User: The binder covers a mostly helical, glutamate-rich face of a WXG100 family type VII secretion target.

The target sequence is MNNTRRKAIKQTIDRFDSIRKKLEELVADVESIKSDVEDIQWEEEEYRDNMPENLQGSERYDKADNACTNLSDAVDALDDMIGALDFDFGDVTTYLEEAME

The starting antibody Fv is VH: EVQLQESGPSLVKPSQTLSLTCSVTGDSSSSILWSWIRKFPGNKLEYMGYISDEGNTYYHPSLKSRISITRDTSKNQYYLQLNSVTTEDTATYYCASGAGRVWGAGTTVTVSS VL: DIVLTQSPATLSVTPGDSVSLSCRASQSVSKYLHWYQQKSHESPRLLIKYASSRASGIPSRFSGSGSGTDFTLSINSVETEDFGMYFCQQNKERPATFGGGTKLEIK

Predicted starting complex, target first:
């Protein structure tokens, strides 16, 4: 291993760390979208749950109930997306650092 | 963003009616319910009830005989009326959007002779 | 009414400590459990909705967990601005009810 290749490995590690930071930002953006969808879900649940009892079972209630279910399912899908973006970057950096020796 | 501000008397005598106003400013278009919540001395919170954009109300069962929540949509104001107050109604009163997603600043009301 | 029991009543900590606040419901509230913060001379603000989701603008040091009857609010590395009251609320069933609060204070 020579100093030219060591320098190149160090620069590659820095570029990889930059990618990790961008991924963290993307996950934060998805979490923000999830939070916005949950705010809408909360409002729709209040709308559904506060209809007068004589409207329960109506088409209006059924549409609100369906919207609540779809909003909840969208939140679950966003949670799955956040989980799928949880990559482990440590192995790549470790192997590159060992190669510089 | 929505802002809420309570107004009304800070002192009410026992057996009288407590009347409070909630003034709503900013973007209220996403809010469905307008609630009144009170905090007693000792930090106990009680959800008193609400009024919806369609005028439907809900009142805590313990207050149902004494409480009225109304609105004036042209002024973007919501009102709490609590009849026959006692010293046990001394509290800080808040209006809130929804179940408490956004809270007003609160107004302290003392019920005393 | 669904009773929410918060513990401890008071937590005395030094900035930088990590803490957990408990909220226990008298019956299942599913995920319909929300957390509020009230600092001295301020109105309450929503911290956590649906047991675990941070509200807009809430720092990542706040997190929530639990479902059913047992819920936890965690603060990782308490900052000086975090001291105040913390309340849980359920809106699974009407009337919505609040816990008795936990006071977070400087040691």
């Amino acid at each position: 291993m020579n100093n030219t290749r060591r320098k190149a490995i160090k620069q590659t590690i820095d570029r990889f760390d930059s990618i990790r930071k961008k991924l963290e930002e993307l996950v934060a953006d998805v979490e923000s979208i999830k939070s916005d969808v949950e705010d809408i879900q909360w409002e729709e649940e209040e709308y559904r749950d506060n209809m007068p009892e004589n409207l329960q079972g109506s088409e209006r209630y059924d549409k609100a109930d369906n919207a609540c279910t779809n909003l909840s399912d969208a939140v679950d899908a966003l949670d799955d997306m956040i989980g799928a973006l949880d990559f482990d970057f440590g192995d790549v950096t470790t192997y590159l650092e060992e190669a510089m020796e | 963003e929505v802002q809420l501000q309570e107004s009304g008397p800070s002192l009410v005598k026992p057996s009288q009616t407590l009347s409070l106003t909630c003034s709503v400013t900013g973007d209220s278009s996403s809010s469905i319910l307008w609630s009144w919540i009170r905090k007693f001395p000792g930090n106990k919170l009680e959800y008193m009830g609400y009024i919806s954009d369609e005028g439907n109300t809900y009142y805590h069962p313990s207050l149902k005989s004494r409480i009225s929540i109304t609105r004036d949509t042209s002024k973007n104001q919501y009102y709490l009326q609590l009849n026959s107050v006692t010293t046990e109604d001394t509290a800080t009163y808040y209006c809130a959007s929804g179940a408490g997603r956004v809270w007003g600043a609160g107004t302290t009301v003392t019920v005393s002779s | 009414d669904i009773v929410l029991t918060q513990s401890p009543a008071t937590l005395s900590v030094t900035p930088g400590d990590s803490v957990s606040l408990s909220c226990r419901a008298s019956q299942s509230v599913s995920k319909y459990l929300h957390w509020y913060q009230q600092k001295s001379h301020e109105s309450p603000r929503l911290l956590i909705k649906y047991a675990s989701s941070r509200a807009s603008g809430i720092p990542s040091r706040f997190s929530g967990s639990g479902s059913g009857t047992d819920f936890t609010l965690s603060i990782n590395s308490v900052e000086t601005e975090d001291f105040g009251m913390y309340f849980c609320q359920q809106n699974k069933e009407r009337p919505a009810t609040f816990g008795g609060g936990t006071k977070l204070e400087i040691k």

What holds them together?

Expert: Every structure and effect described here is computed, not measured. With each chain numbered sequentially, the light chain surrounds target W42 and hydrogen-bonds to target S35, E38 and E45. The heavy chain covers target E43, E46, Y47, N50 and P52. Each step is compared with the parent, the best design so far.

User: Would heavy-chain G to H at position 98 make the binder better?

Expert: Probably not; it looks unchanged. The glycine in CDR-H3 only grazes target E46, and histidine merely brushes E43 as well. Heavy-chain R101 gains a salt bridge to target D39 without apparent benefit, so the starting design remains the parent.

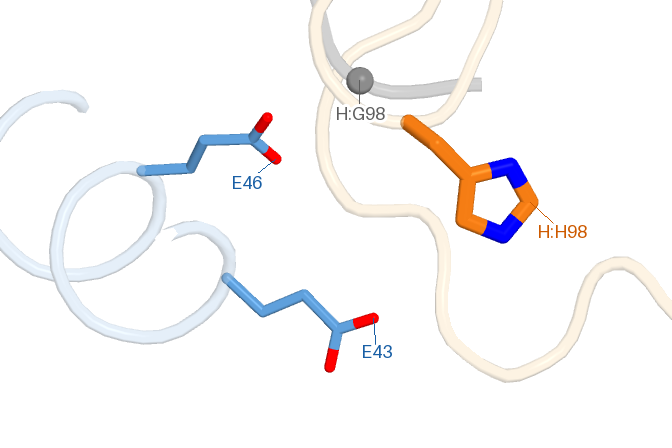
Heavy-chain G to H at position 98 near target E43 and E46, with the old side chain gray, the new one orange and target residues blue. Dashes in these pictures mark polar contacts in a single prediction; the text follows the consensus of the predictions, so the two can differ.

User: Is binding enhanced by combining heavy-chain A to R at position 99, light-chain Y to S at 32 and light-chain S to R at 53?

Expert: No, it is predicted to be greatly diminished. In the parent, these residues hydrogen-bond to target E46, E45 and E38, respectively. The variant has no reliable modelled placement, so its contacts cannot explain the loss. Adding positive charge against an acidic surface is apparently not enough.

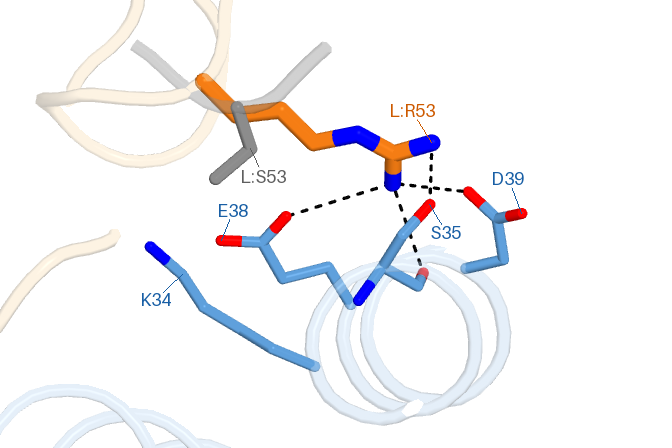
Light-chain S to R at position 53, with target K34, S35, E38 and D39.

User: I need a binder at least as good as the parent. Does heavy-chain I to R at position 32, with L to Y at 33 and E to Q at 54, clear that bar?

Expert: No, it is predicted to fall short. In CDR-H1, the arginine and tyrosine simply repeat the old packing against target Y47, E46 and N50. In CDR-H2, neutral glutamine gives up the salt bridge to target R60, and heavy-chain S30 also loses its hydrogen bond to target E43. These uncompensated losses may explain the decline.

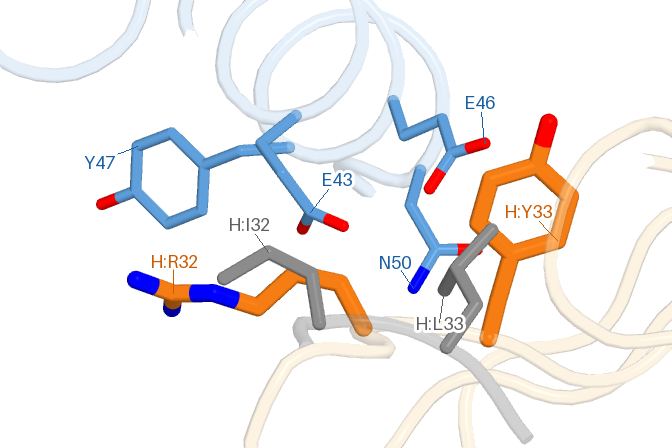
Heavy-chain I to R at position 32 and L to Y at 33, with target E43, E46, Y47 and N50.

User: How would binding shift with heavy-chain I to R at position 32 and N to Y at 56?

Expert: It would probably strengthen. The arginine keeps isoleucine's packing on target Y47, and this time adds a salt bridge to E44 and a backbone hydrogen bond to E43. In CDR-H2, asparagine touches only target P52, whereas the larger tyrosine also covers L55 and hydrogen-bonds to R60 and, through its backbone, N50. Either mutation could drive the gain, and both enter the parent.

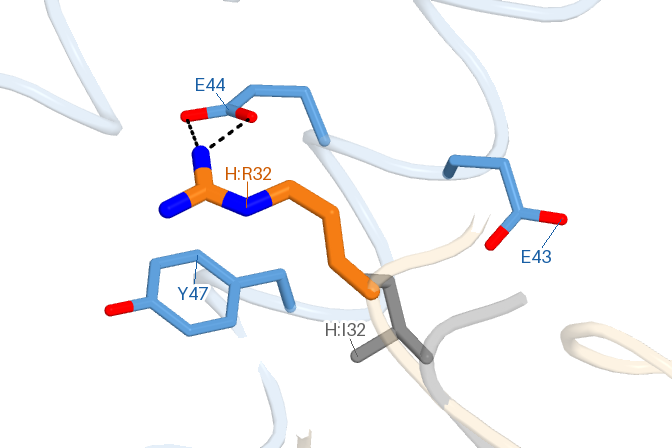
Heavy-chain I to R at position 32, with target E43, E44 and Y47.

User: Should I expect heavy-chain A to N at position 99 to boost binding?

Expert: Yes, a boost is predicted. Alanine in CDR-H3 rests on target W42 and makes a backbone hydrogen bond to E46. Asparagine keeps W42, packs against E43, bonds to E43 through its own backbone and reaches the backbone of target D39. A compact amide seems to add polar contact without sacrificing packing. This becomes the parent.

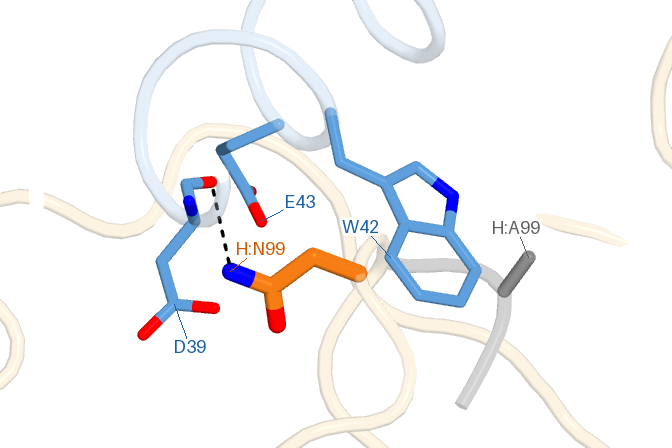
Heavy-chain A to N at position 99, with the old binder laid onto the new pose beside target D39, W42 and E43.

User: Would heavy-chain Y to N at position 56 make the binder better?

Expert: Probably not; it looks worse. This reversion keeps the contacts with target N50 and P52 but loses those with L55 and R60. Light-chain R94 also lets go of target E46 and N50. As a lone mutation, it shows that the tyrosine contributes, plausibly because its ring spans the nonpolar patch.

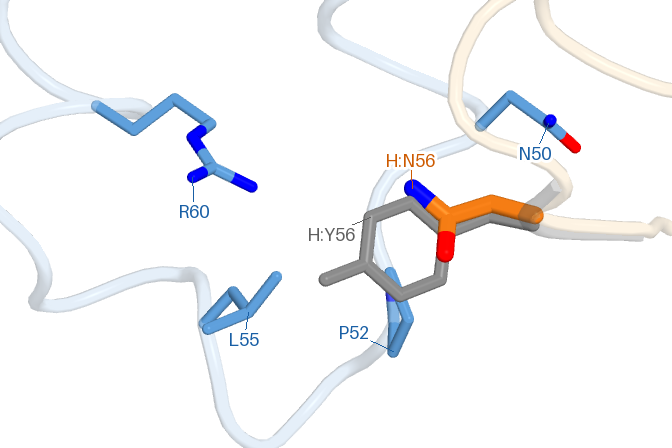
Heavy-chain Y to N at position 56, with target N50, P52, L55 and R60.

User: Is binding enhanced by heavy-chain G to N at position 98?

Expert: No, it is predicted to be diminished. Asparagine packs against and hydrogen-bonds to target E46, which glycine hardly reaches, but heavy-chain R32 loses its hold on target E43 and E44. The new contact seems to come at the expense of a more useful arrangement.

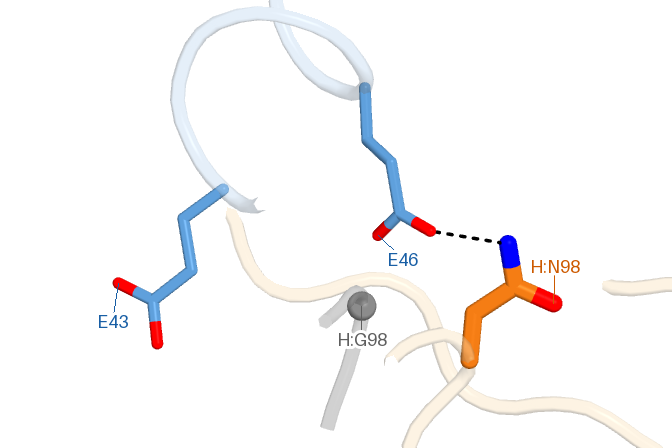
Heavy-chain G to N at position 98, with target E43 and E46.

User: Does heavy-chain S to L at position 31, with L to N at 33, at least match the parent?

Expert: No, it is predicted to fall short. Serine only skims target E43, and its replacement finds no stable partner. At heavy-chain 33, the backbone bond to target E43 disappears and packing on E46 and N50 fades. Between them, heavy-chain R32 loses its E43 bond, E44 salt bridge and Y47 packing. CDR-H1 appears to loosen, though either mutation could be responsible.

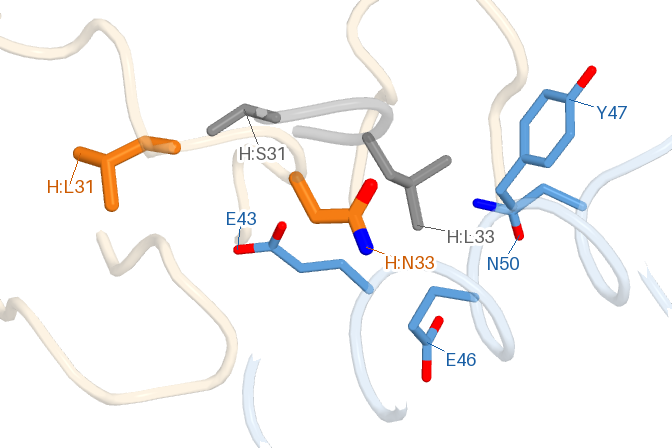
Heavy-chain L to N at position 33 and S to L at 31, with target E43, E46, Y47 and N50.

User: How would binding shift with heavy-chain S to D at position 30, Y to R at 58 and R to Y at 101?

Expert: It would likely weaken sharply. Aspartate puts a negative charge beside target E43, where serine is neutral. The new tyrosine trades a salt bridge with target D39 for packing on W42, and the new arginine meets target E53 instead of skimming N50. The pose shifts, and heavy-chain R32 loses target E43 and E44. Repulsion and the missing salt bridge are plausible causes.

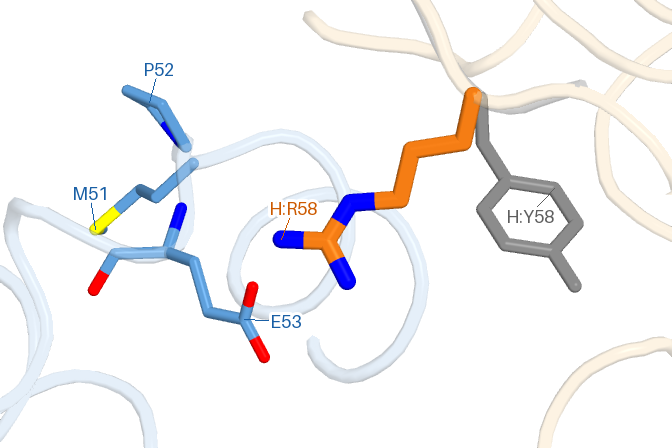
Heavy-chain Y to R at position 58, with the old binder laid onto the new pose beside target M51, P52 and E53.

User: Should I expect a boost from heavy-chain L to N at position 33, Y to Q at 50 and E to D at 54?

Expert: Yes, the prediction is a boost. Beyond leucine's backbone bond to target E43, asparagine adds hydrogen bonds to E43 and N50, and it packs on E46 and Y47. Glutamine in CDR-H2 bonds to target E46 and N50, which tyrosine scarcely reaches. The shorter aspartate keeps target Y47 but gives up R60.

Amides can both donate and accept hydrogen bonds, which may suit this polar stretch. Yet the same asparagine makes little contact alongside heavy-chain L31, so its setting seems to matter and no single mutation earns the credit. All three enter the parent.

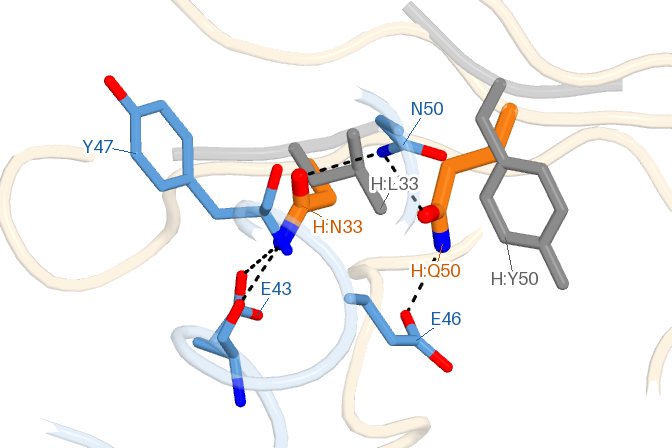
Heavy-chain L to N at position 33 and Y to Q at 50, with target E43, E46, Y47 and N50.

User: Would heavy-chain D to F at position 54, with light-chain Y to F at 50 and S to K at 56, make the binder better?

Expert: Probably not; it looks worse. Heavy-chain F54 packs on target Y47 and R60 but cannot keep aspartate's hydrogen bond to Y47. Without a hydroxyl, light-chain F50 in CDR-L2 still lies against target E38 and W42, but the bonds to E45 and the W42 backbone are gone. The lysine forms a salt bridge to target D36, where serine only grazes S35, apparently too little compensation.

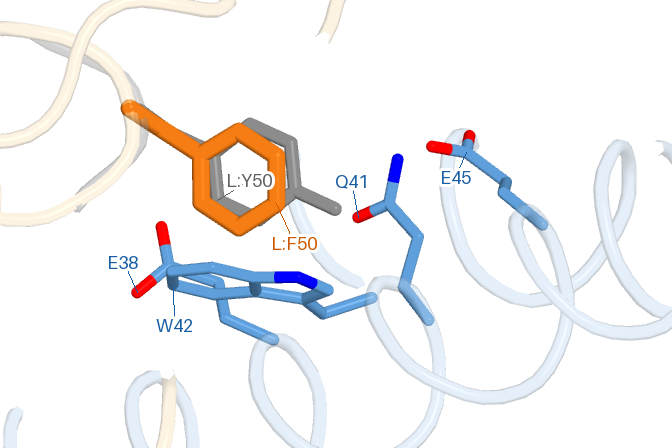
Light-chain Y to F at position 50, with target E38, Q41, W42 and E45.

User: Is binding enhanced by heavy-chain G to R at position 98?

Expert: No, it is predicted to be much diminished. In this parent, glycine's backbone hydrogen-bonds to target W42 and E43. Arginine swaps that for a salt bridge to E46, while heavy-chain R32 loses target E44 and heavy-chain N33 loses its bond to target N50. Histidine is tolerated in the starting design, so size alone is an incomplete explanation. Both asparagine and arginine engage target E46, which may pull neighboring contacts out of line.

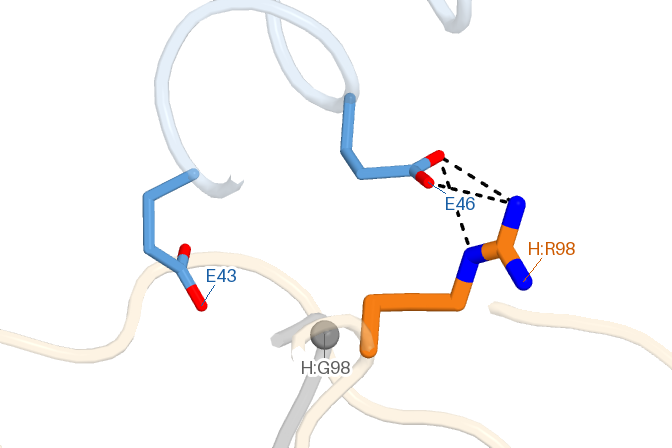
Heavy-chain G to R at position 98, with target E43 and E46.

User: Is heavy-chain D to I at position 54, with light-chain Y to G at 50, at least as good as the parent?

Expert: No, it is predicted to fall far short. Isoleucine cannot supply aspartate's hydrogen bond to target Y47, and glycine removes a ring that lies across target E38, Q41 and W42 and bonds to E45. Losing that ring may be costly, but no dependable pose emerges to support the idea.

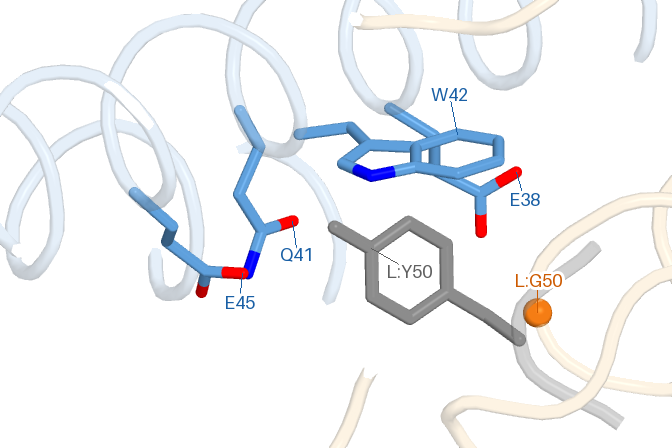
Light-chain Y to G at position 50, with target E38, Q41, W42 and E45.

User: How would binding shift with heavy-chain R to M at position 32 and N to G at 33?

Expert: It would likely weaken. Uncharged methionine loses the salt bridge to target E44 and the packing on Y47, and only brushes E43. Glycine retains none of asparagine's contacts with target E43, E46, Y47 and N50. Together they seem to strip CDR-H1 of its grip.

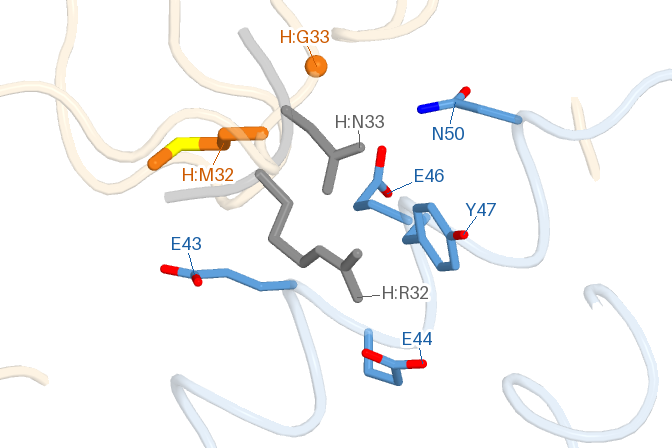
Heavy-chain N to G at position 33 and R to M at 32, with target E43, E44, E46, Y47 and N50.

User: Should I expect heavy-chain Y to F at position 58 to boost binding?

Expert: No, expect essentially no change. Either ring sits at the edge of the interface, just grazing target N50, so the hydroxyl appears dispensable. The parent stays.

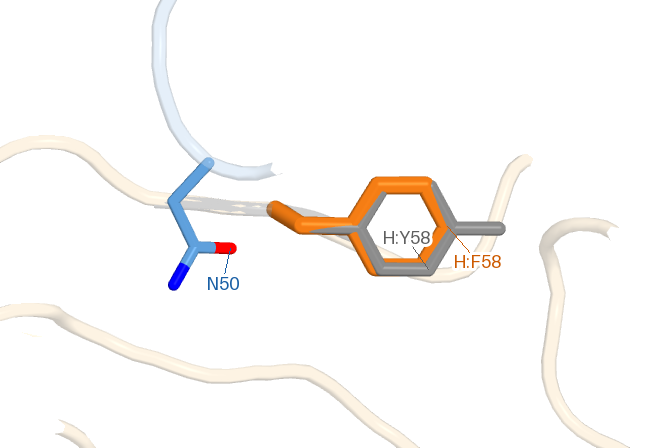
Heavy-chain Y to F at position 58, with target N50.

User: Would heavy-chain R to P at position 32, with N to R at 99, make the binder better?

Expert: Probably not; it looks far worse. Proline packs on target E43 and Y47 but has neither the charge for E44 nor a backbone NH to donate. The new arginine only skims target W42, losing asparagine's bonds to D39 and E43. Heavy-chain N33 also loses its bonds to target E43, suggesting that the network around this glutamate comes apart.

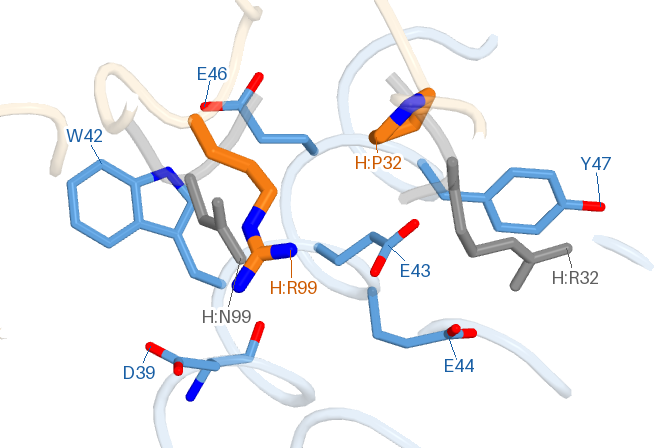
Heavy-chain N to R at position 99 and R to P at 32, with target D39, W42, E43, E44, E46 and Y47.

User: Which design comes out best overall?

Expert: It carries heavy-chain I to R at position 32, L to N at 33, Y to Q at 50, E to D at 54, N to Y at 56 and A to N at 99, with the light chain unchanged. It is predicted to be far better than the start, with moderate confidence in the modelled interface.

Its sequence is VH: EVQLQESGPSLVKPSQTLSLTCSVTGDSSSSRNWSWIRKFPGNKLEYMGQISDDGYTYYHPSLKSRISITRDTSKNQYYLQLNSVTTEDTATYYCASGNGRVWGAGTTVTVSS VL: DIVLTQSPATLSVTPGDSVSLSCRASQSVSKYLHWYQQKSHESPRLLIKYASSRASGIPSRFSGSGSGTDFTLSINSVETEDFGMYFCQQNKERPATFGGGTKLEIK

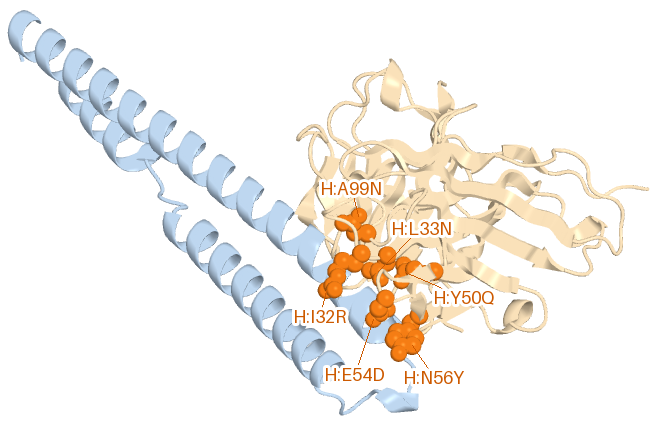
The whole final complex, with the target pale blue, the binder pale orange and side chains that differ from the start as orange spheres.

User: What does this target want from a binder?

Expert: The predictions favor a hydrogen-bond network around target E43, E46 and N50, supplied by amides at heavy-chain 33, 50 and 99 and the backbone of heavy-chain G98. Beside it, they favor arginines at heavy-chain 32 and 101 for target E44 and D39, a small hydrogen-bonding residue at heavy-chain 54 for target Y47, and tyrosine at heavy-chain 56 over target P52 and L55. Light-chain H34, L46, K49 and Y50 enclose target W42, with that tyrosine also bonding to target E45. The clearest individual support is for heavy-chain Y56, G98 and N99; the rest comes from contacts and grouped mutations.

The predictions disfavor asparagine or arginine at heavy-chain 98. More tentatively, they argue against arginine at heavy-chain 99, extra negative charge near target E43, and removing the ring or hydroxyl of light-chain Y50. Even on this acidic face, added positive charge appears useful only where it leaves the surrounding hydrogen bonds intact.